Researcher: The target is the DUF2188 domain-containing protein from Azospirillum sp. TSO22-1. The stretch used, possibly one domain of it, is: MRPVGLPGGDKDGSLRTELAFFVVERSGGWLVRADGFVYGPYASFILALHGAVHEAQAAGDCGFASLVLVQSSGGQPYEAAWTYGRDPYPFADAP
The binder is a nanobody, numbered here sequentially along its chain, and it starts as: EVQLQESGGGLVQAGGSLRLSCAASGSISGVFYAGWYRQAPGKQREVVAVILSNGFKWYVDSVKGRFTISRDNAKNTVYLQMNSLKPEDTAVYYCNVHYYTGSPRSEWGKGTLVTVSS

The two are predicted to dock like this:
Amino acid sequence: MRPVGLPGGDKDGSLRTELAFFVVERSGGWLVRADGFVYGPYASFILALHGAVHEAQAAGDCGFASLVLVQSSGGQPYEAAWTYGRDPYPFADAP
Amino acid sequence: EVQLQESGGGLVQAGGSLRLSCAASGSISGVFYAGWYRQAPGKQREVVAVILSNGFKWYVDSVKGRFTISRDNAKNTVYLQMNSLKPEDTAVYYCNVHYYTGSPRSEWGKGTLVTVSS
Repeated sequence: MRPVGLPGGDKDGSLRTELAFFVVERSGGWLVRADGFVYGPYASFILALHGAVHEAQAAGDCGFASLVLVQSSGGQPYEAAWTYGRDPYPFADAP
Repeated sequence: EVQLQESGGGLVQAGGSLRLSCAASGSISGVFYAGWYRQAPGKQREVVAVILSNGFKWYVDSVKGRFTISRDNAKNTVYLQMNSLKPEDTAVYYCNVHYYTGSPRSEWGKGTLVTVSS
């Protein structure tokens, strides 16, 4: 599990540190990246997605404002696929 | 509990097209993703295409440019348009949804056979 976000940051009114988990395709595999940490490689998009949501849930349970971002084919901007506290954890079993 | 029903499979010559449908029998709230998987004889089931609730789509490399996943939310139906079919696409195709109705759920359809002859 990656440790904390940015303590003492310039976040006005925030009670939680944000932590984004990016699902990215790299060199024959899939990775999950969060603030300098890297998870994987994963053999498929689905496995990386499950891993990212699992880590984002754990981070949220520890007090982070966590979310999962995915990138469309062709280098499109990242889009939020899952947000802690707004979206329920969608899997019966952890990956 | 939701039941899924695939349709649109059949026998087609190489180069042909088929459109698979996956209709949900009940209301699905909180759908996180839906996907199409396939299983050829003697092989493990593999993911083919996924569509997320935010509209993001993913495809396995072997079908990119040939297959398109889509969803019609008004009909609670997920589609797989398969163009330029090849004999190696021959498999039973299954749809799968992951959703939440007070607890996380994952449901599978019964499968529809696609046979592509050379």
None of this has been measured in a lab: the structures are predicted, and each effect is called from how a structure prediction model scores the interface. Take Y33V in CDR1 first. What does Tyr33 do, and what does valine change?

Modeller: In the parent sequence, Tyr33 lies against the target's Ile46, Leu49 and Phe91 and hydrogen-bonds to the target's His50. With Y33V, the modelled interaction gets much weaker, so the parent sequence stays. The model can't place Val33 reliably, so its contacts can't be read. A likely reason is that valine has neither the aromatic ring nor the hydroxyl group.

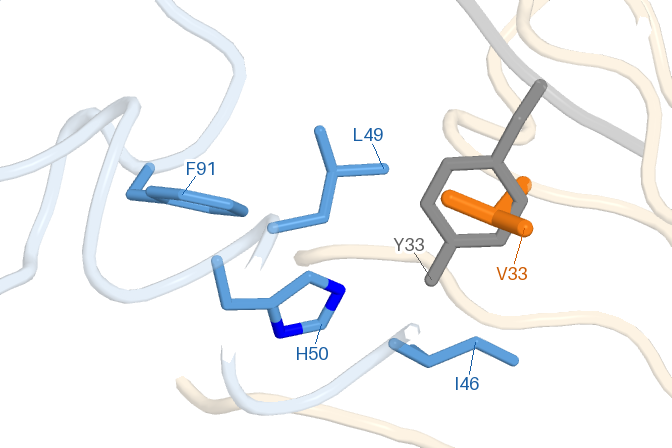
Y33V in close-up, with the old side chain in gray, the new one in orange and the target's Ile46, Leu49, His50 and Phe91 in blue. The close-ups each come from a single predicted structure, whose polar contacts are dashed; some don't hold up in repeat predictions, and the text doesn't count them.

Researcher: Next is N54D in CDR2. What is Asn54 touching?

Modeller: Its side chain hydrogen-bonds to the backbone of the target's Ala80, on a strand. N54D is a far poorer predicted binder than the parent sequence, which is kept. Asp54 has no dependable position in the model. The two side chains are nearly the same size, but aspartate brings a negative charge and loses the amide's ability to donate a hydrogen bond, which probably suits this spot less well.

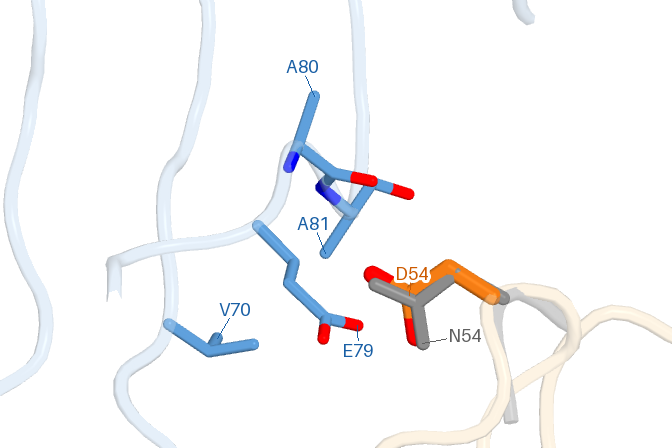
N54D laid onto the earlier design's pose, with the target's Val70, Glu79, Ala80 and Ala81.

Researcher: Back to position 33, this time with Y33I. Isoleucine is larger than valine. Does that matter?

Modeller: The starting point is the same: Tyr33 against the target's Ile46, Leu49 and Phe91, with the hydrogen bond to His50. This mutation is also expected to hurt badly, and the parent sequence doesn't change. Ile33 can't be placed with confidence either. Isoleucine adds greasy bulk but still has no ring or hydroxyl, so it seems that hydrophobicity alone doesn't replace tyrosine here.

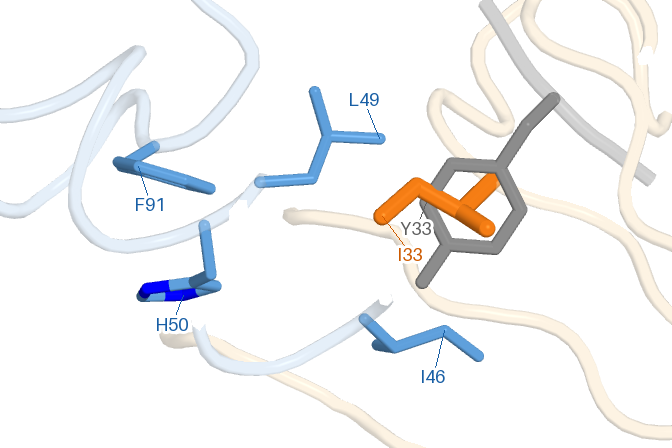
Y33I in close-up, with the target's Ile46, Leu49, His50 and Phe91.

Researcher: What about F56D in CDR2?

Modeller: Phe56 sits over the target's Phe45, Val70, Gln71 and Ser72, a mostly hydrophobic patch with a polar edge. With aspartate there, the modelled interaction is much weaker, and the parent sequence carries on. No trustworthy contacts can be given for Asp56. The probable cause is a small, charged group standing where a large aromatic ring had covered Phe45 and Val70.

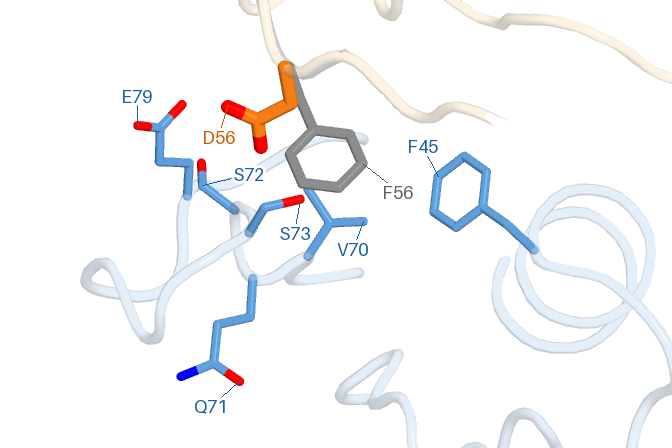
F56D laid onto the earlier design's pose, with the target's Phe45, Val70, Gln71, Ser72, Ser73 and Glu79.

Researcher: Then F56N tests the same place without the charge. Does it do any better?

Modeller: Phe56 has the same neighbors as before: the target's Phe45, Val70, Gln71 and Ser72. F56N is again a much poorer predicted binder, so the parent sequence remains. The model is unsure where Asn56 goes. Since a neutral polar residue fares badly too, charge can't be the whole story; losing the large hydrophobic ring fits both results.

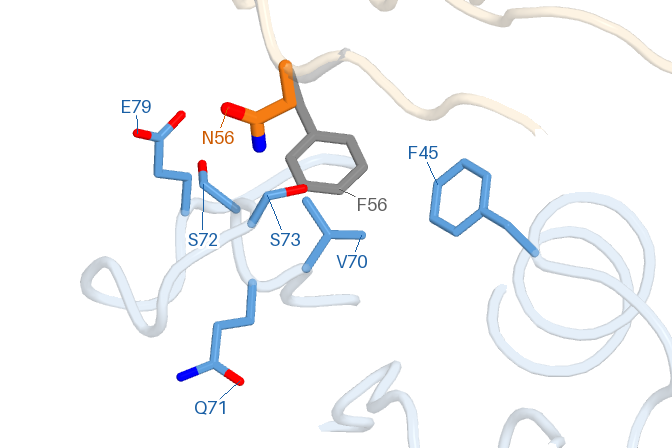
F56N laid onto the earlier design's pose, with the target's Phe45, Val70, Gln71, Ser72, Ser73 and Glu79.

Researcher: Moving to CDR3, how does P104Y look?

Modeller: Pro104 touches the target's Pro90, Phe91 and Ala92, on a loop near the end of the chain. Putting tyrosine there is expected to hurt a great deal, and the parent sequence is retained. Tyr104 has no settled position in the prediction. Tyrosine is much larger than proline, so crowding against this loop is a reasonable guess, though the contacts can't confirm it.

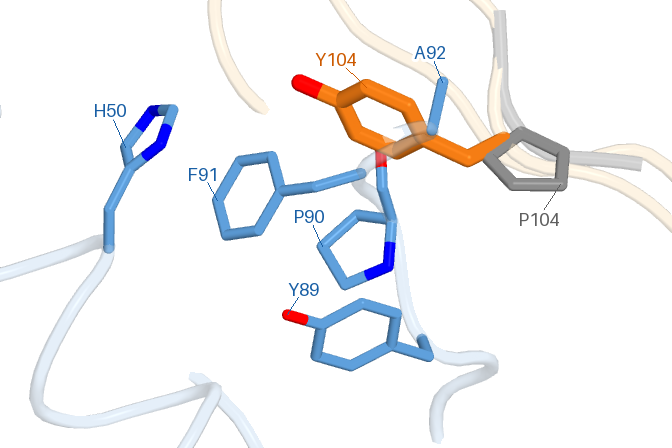
P104Y laid onto the earlier design's pose, with the target's His50, Tyr89, Pro90, Phe91 and Ala92.

Researcher: And P104I, which is hydrophobic but not aromatic?

Modeller: Pro104 starts from the same contacts with the target's Pro90, Phe91 and Ala92. P104I weakens the modelled interaction, clearly but less drastically than tyrosine does, and the parent sequence is unchanged. Ile104 isn't placed reliably. Isoleucine is smaller than tyrosine but still bulkier than proline, so size may again be the problem.

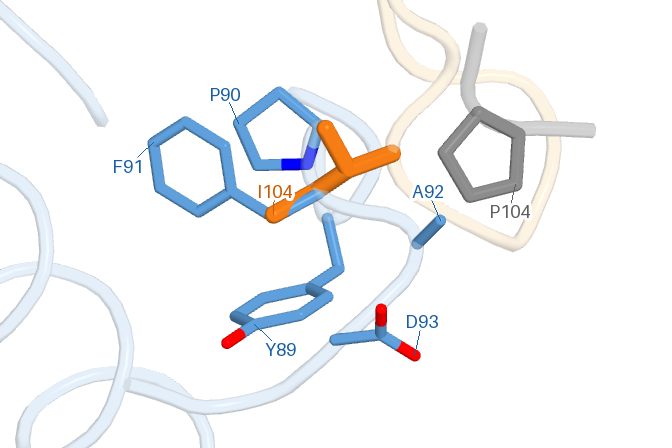
P104I laid onto the earlier design's pose, with the target's Tyr89, Pro90, Phe91, Ala92 and Asp93.

Researcher: W58D is next, at the far end of CDR2. What does Trp58 contribute?

Modeller: Trp58 rests against two aromatic residues of the target, Trp30 and Phe45. The aspartate variant is a far poorer predicted binder, and the parent sequence holds. Asp58 can't be positioned with any certainty. A short, charged side chain is a poor match for two aromatic neighbors, which probably accounts for the drop.

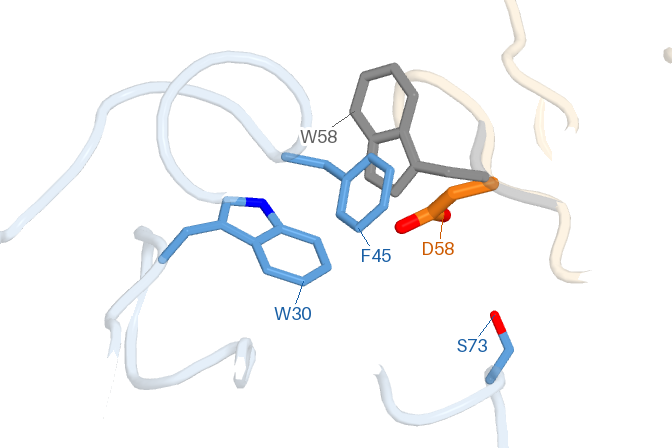
W58D laid onto the earlier design's pose, with the target's Trp30, Phe45 and Ser73.

Researcher: What happens with L52N, also in CDR2?

Modeller: Leu52 nestles against the target's Phe45 and Val70, both hydrophobic. Asparagine in its place makes the modelled interaction much weaker, so the parent sequence stays in use. The prediction gives no firm location for Asn52. The two side chains are similar in size, so the likely fault is polarity: an amide among greasy neighbors.

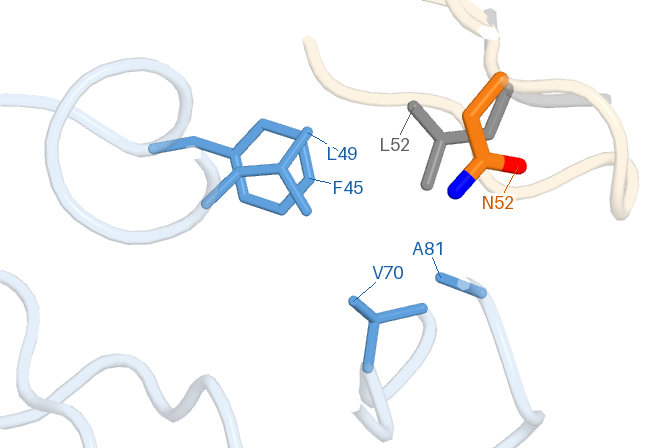
L52N laid onto the earlier design's pose, with the target's Phe45, Leu49, Val70 and Ala81.

Researcher: Now W58L. It removes the ring but keeps a hydrophobic side chain.

Modeller: Trp58 again begins against the target's Trp30 and Phe45. The leucine variant is expected to be much worse, and the parent sequence isn't replaced. Leu58 has no reliable contacts to report. As leucine is hydrophobic, polarity isn't the issue this time; the smaller, non-aromatic side chain probably can't cover what tryptophan covers.

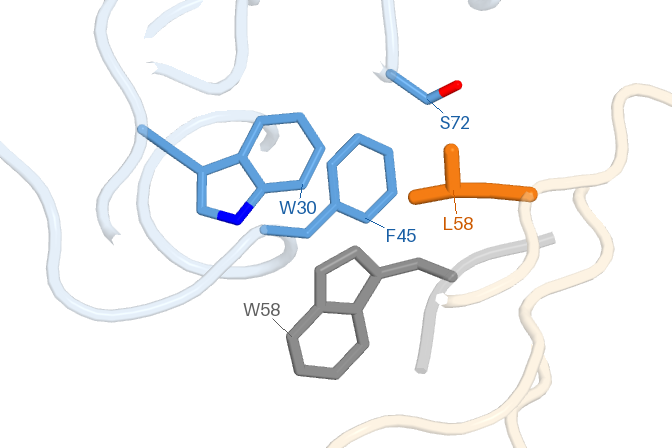
W58L in close-up, with the target's Trp30, Phe45 and Ser72.

Researcher: G30N is in CDR1. Does Gly30 touch the target at all?

Modeller: Not in any consistent way. Even so, G30N is a better predicted binder, and it becomes the parent sequence. Asn30 makes no steady contact with the target either. The differences appear elsewhere: Tyr33 now also lies against the target's His50, and Leu52 reaches the target's Ala81. Any effect would have to be indirect, and the contacts don't show how it arises.

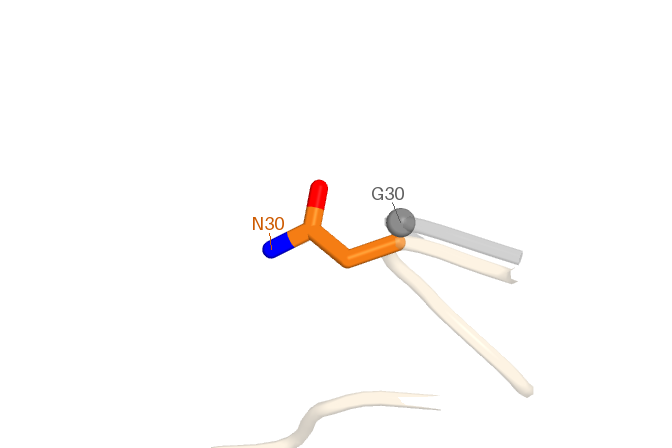
G30N in close-up, where no target residue is close enough to be drawn.

Researcher: With Asn30 in place, P104G returns to CDR3. What does the smallest residue do there?

Modeller: Pro104 is in contact with the target's Pro90, Phe91 and Ala92. With glycine, the modelled interaction gets stronger, and this variant is the new parent sequence. Gly104 only grazes those three residues. Meanwhile His98 gains a side-chain hydrogen bond to the backbone of the target's Pro90, and Phe56 picks up Glu79 but gives up Phe45. Tyr33 no longer touches Leu49 or Phe91. Less bulk at 104 may let the interface settle differently, at the cost of some contacts.

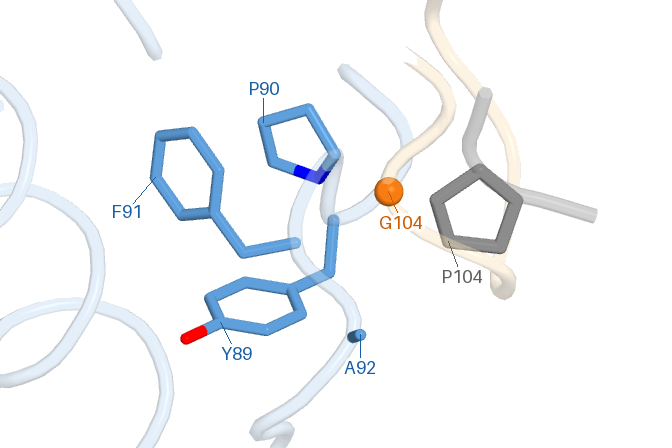
P104G in close-up, with the target's Tyr89, Pro90, Phe91 and Ala92.

Researcher: W58D comes up again, now on the updated parent sequence. Is the answer different?

Modeller: Trp58 still lies against the target's Trp30 and Phe45. The mutation is expected to hurt severely here as well, so the parent sequence stands. Asp58 again can't be placed with confidence. The changes at 30 and 104 don't make the site tolerant of aspartate, which fits the idea that a charged group suits this aromatic pair poorly.

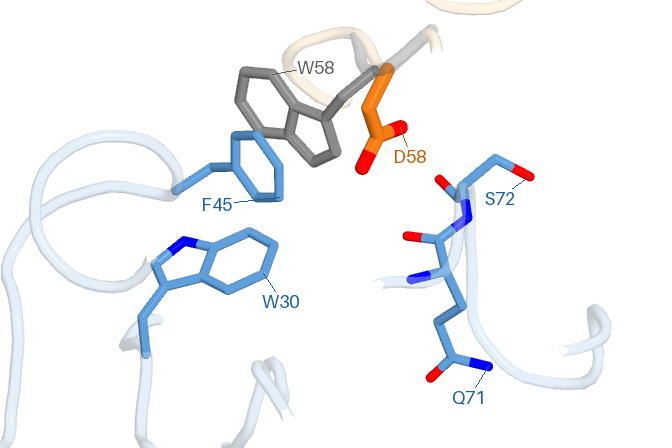
W58D laid onto the earlier design's pose, with the target's Trp30, Phe45, Gln71 and Ser72.

Researcher: What about G104A, which adds just one methyl group?

Modeller: Gly104 only brushes the target's Pro90, Phe91 and Ala92. G104A is a poorer predicted binder, by a clear margin though not a huge one, and the parent sequence keeps glycine. Ala104 actually makes fuller contact with Pro90 and Phe91. Elsewhere, though, His98 loses its hydrogen bond to Pro90's backbone, Phe56 loses Glu79 and Val50 loses Phe45. Even a little extra size at 104 seems to cost more than its own contacts return.

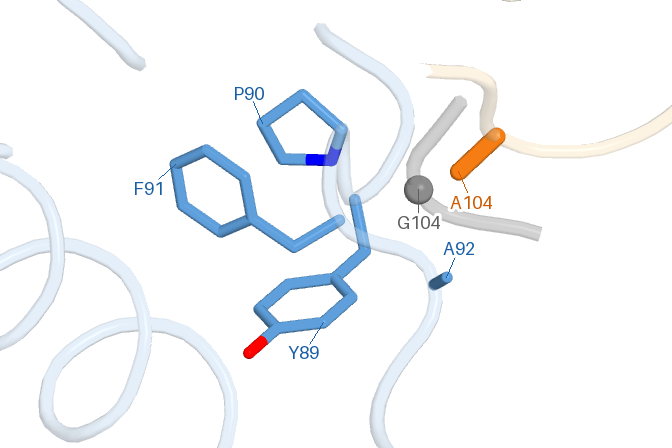
G104A in close-up, with the target's Tyr89, Pro90, Phe91 and Ala92.

Researcher: Y100G is another change to glycine in CDR3. What is Tyr100 doing?

Modeller: It sits against the target's Asp87 and Pro88, on a loop. Replacing it with glycine leaves the modelled interaction much weaker, and the parent sequence is kept. The model doesn't settle on a position for Gly100. Glycine has no side chain to cover these residues, so losing the tyrosine's contact surface is the simplest explanation.

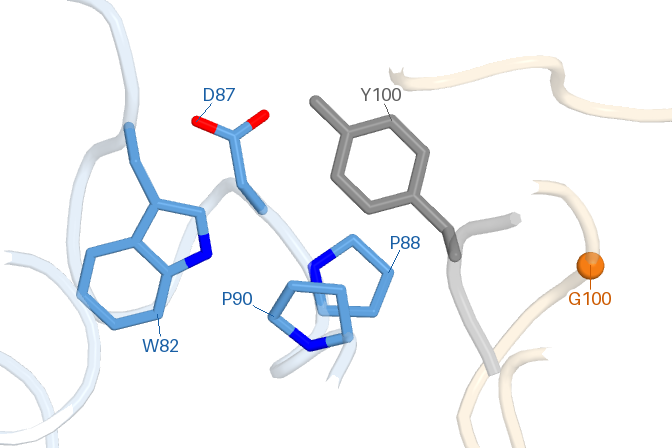
Y100G laid onto the earlier design's pose, with the target's Trp82, Asp87, Pro88 and Pro90.

Researcher: How does S103K, right beside Gly104, compare?

Modeller: Ser103 makes only light contact with the target's Phe91 and Ala92. The lysine variant is predicted to be a weaker binder, so the parent sequence is unaltered. Lys103 has no steady contact with the target. Tyr33 regains Leu49 and Phe56 regains Phe45, but His98's hydrogen bond to Pro90's backbone disappears, as do Phe56's contact with Glu79 and Val50's with Phe45. A long, charged side chain may simply fit poorly beside this loop.

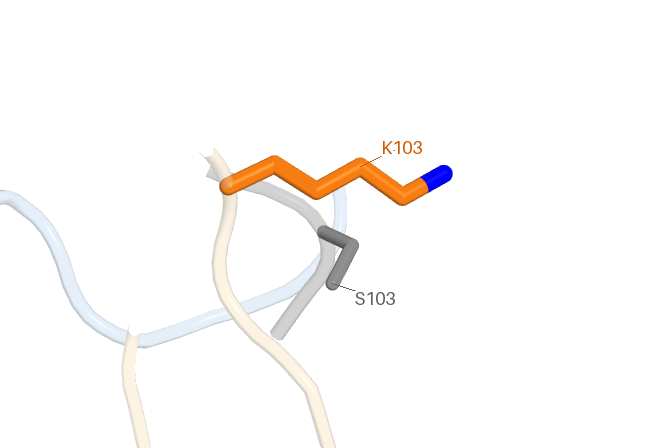
S103K in close-up, where no target residue is close enough to be drawn.

Researcher: And Y99W, one position before Tyr100?

Modeller: Tyr99 lies at the margin, just reaching the target's Pro90. Y99W is expected to help, and it takes over as the parent sequence. Trp99 has the same slight contact with Pro90, and no other contact changes. The contacts therefore don't explain the gain. Tryptophan is larger and still aromatic, but how that helps isn't visible here.

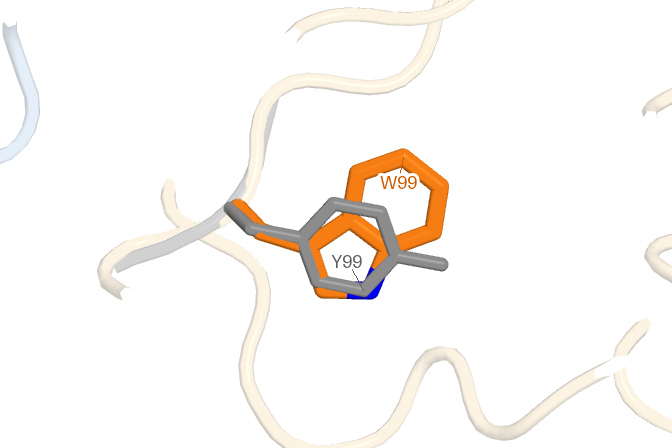
Y99W in close-up, where no target residue is close enough to be drawn.

Researcher: L52W puts a much larger hydrophobic residue in CDR2. What does the model make of it?

Modeller: In the current parent sequence, Leu52 rests on the target's Ala81. Tryptophan makes this a far poorer predicted binder, and leucine is retained. Trp52 has no dependable placement. It is hydrophobic, so polarity can't be blamed as it was for asparagine; here the likelier trouble is too much bulk for the space.

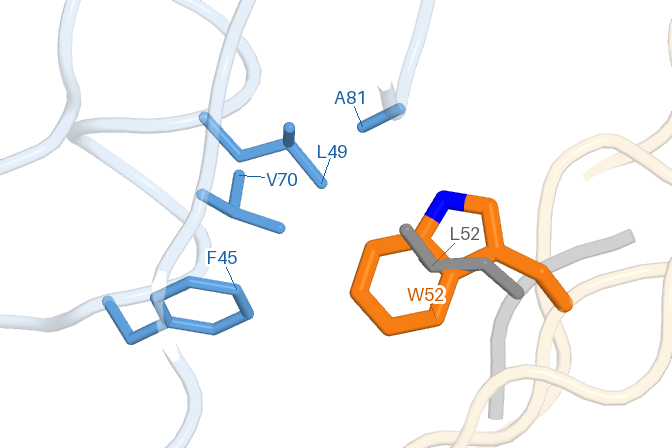
L52W in close-up, with the target's Phe45, Leu49, Val70 and Ala81.

Researcher: What about Y100W, where one aromatic residue replaces another?

Modeller: Tyr100 covers the target's Asp87 and Pro88. Y100W is expected to hurt badly, and the parent sequence doesn't move. Trp100 still meets Pro88 but no longer touches Asp87, and Phe56 loses its contact with Glu79. Tryptophan's larger size and missing hydroxyl may both count against it, so an aromatic ring alone isn't enough here.

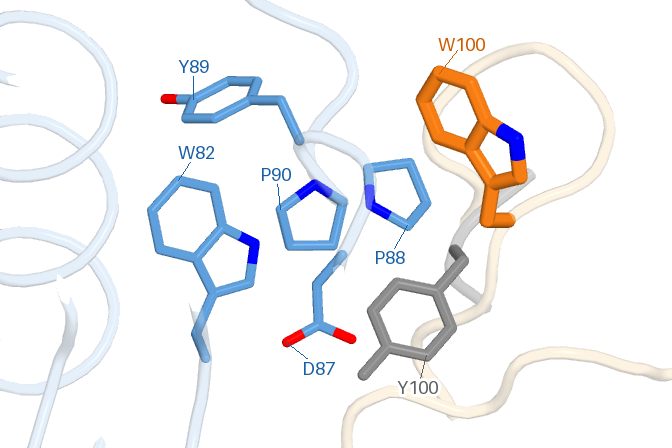
Y100W in close-up, with the target's Trp82, Asp87, Pro88, Tyr89 and Pro90.

Researcher: Which sequence comes out best overall, and how does it compare with the start?

Modeller: The best is the variant carrying G30N, P104G and Y99W together. It is a far better predicted binder than the starting design, and its modelled interface is a confident one. Its sequence is: EVQLQESGGGLVQAGGSLRLSCAASGSISNVFYAGWYRQAPGKQREVVAVILSNGFKWYVDSVKGRFTISRDNAKNTVYLQMNSLKPEDTAVYYCNVHWYTGSGRSEWGKGTLVTVSS

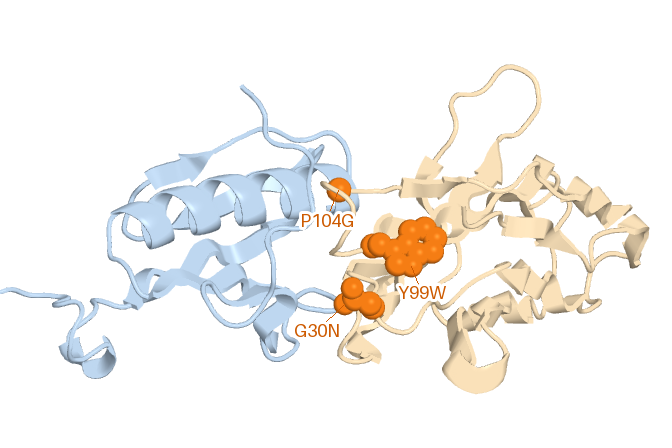
The whole final complex, with the target in pale blue, the binder in pale orange and the side chains that differ from the start as orange spheres.

Researcher: So what does this target want from a binder?

Modeller: The predictions favor large aromatic side chains at several points. Tyr33 works beside Ile46 and His50, and neither valine nor isoleucine replaces it. Phe56 covers Val70 and its neighbors, where aspartate and asparagine both fail. Trp58 faces Trp30 and Phe45, and neither aspartate nor leucine will do. Tyr100 suits Asp87 and Pro88 better than glycine or tryptophan.

Position 52 favors a mid-sized hydrophobic residue: leucine outranks both polar asparagine and bulky tryptophan. At 54, asparagine's side-chain hydrogen bond to Ala80's backbone is worth keeping, and aspartate is a poor swap.

Near Pro90 and Phe91, position 104 favors as little bulk as possible. Glycine outranks proline on one parent sequence and alanine on the next, while tyrosine and isoleucine both fall below proline. Lysine at 103 is also best avoided.

Asn30 and Trp99 are favored too, but their contacts don't say why, so they are weaker guides to a general rule. One feature remains untested: the binder's Asp61 sits close to the target's Glu25, and two like charges there are probably unhelpful.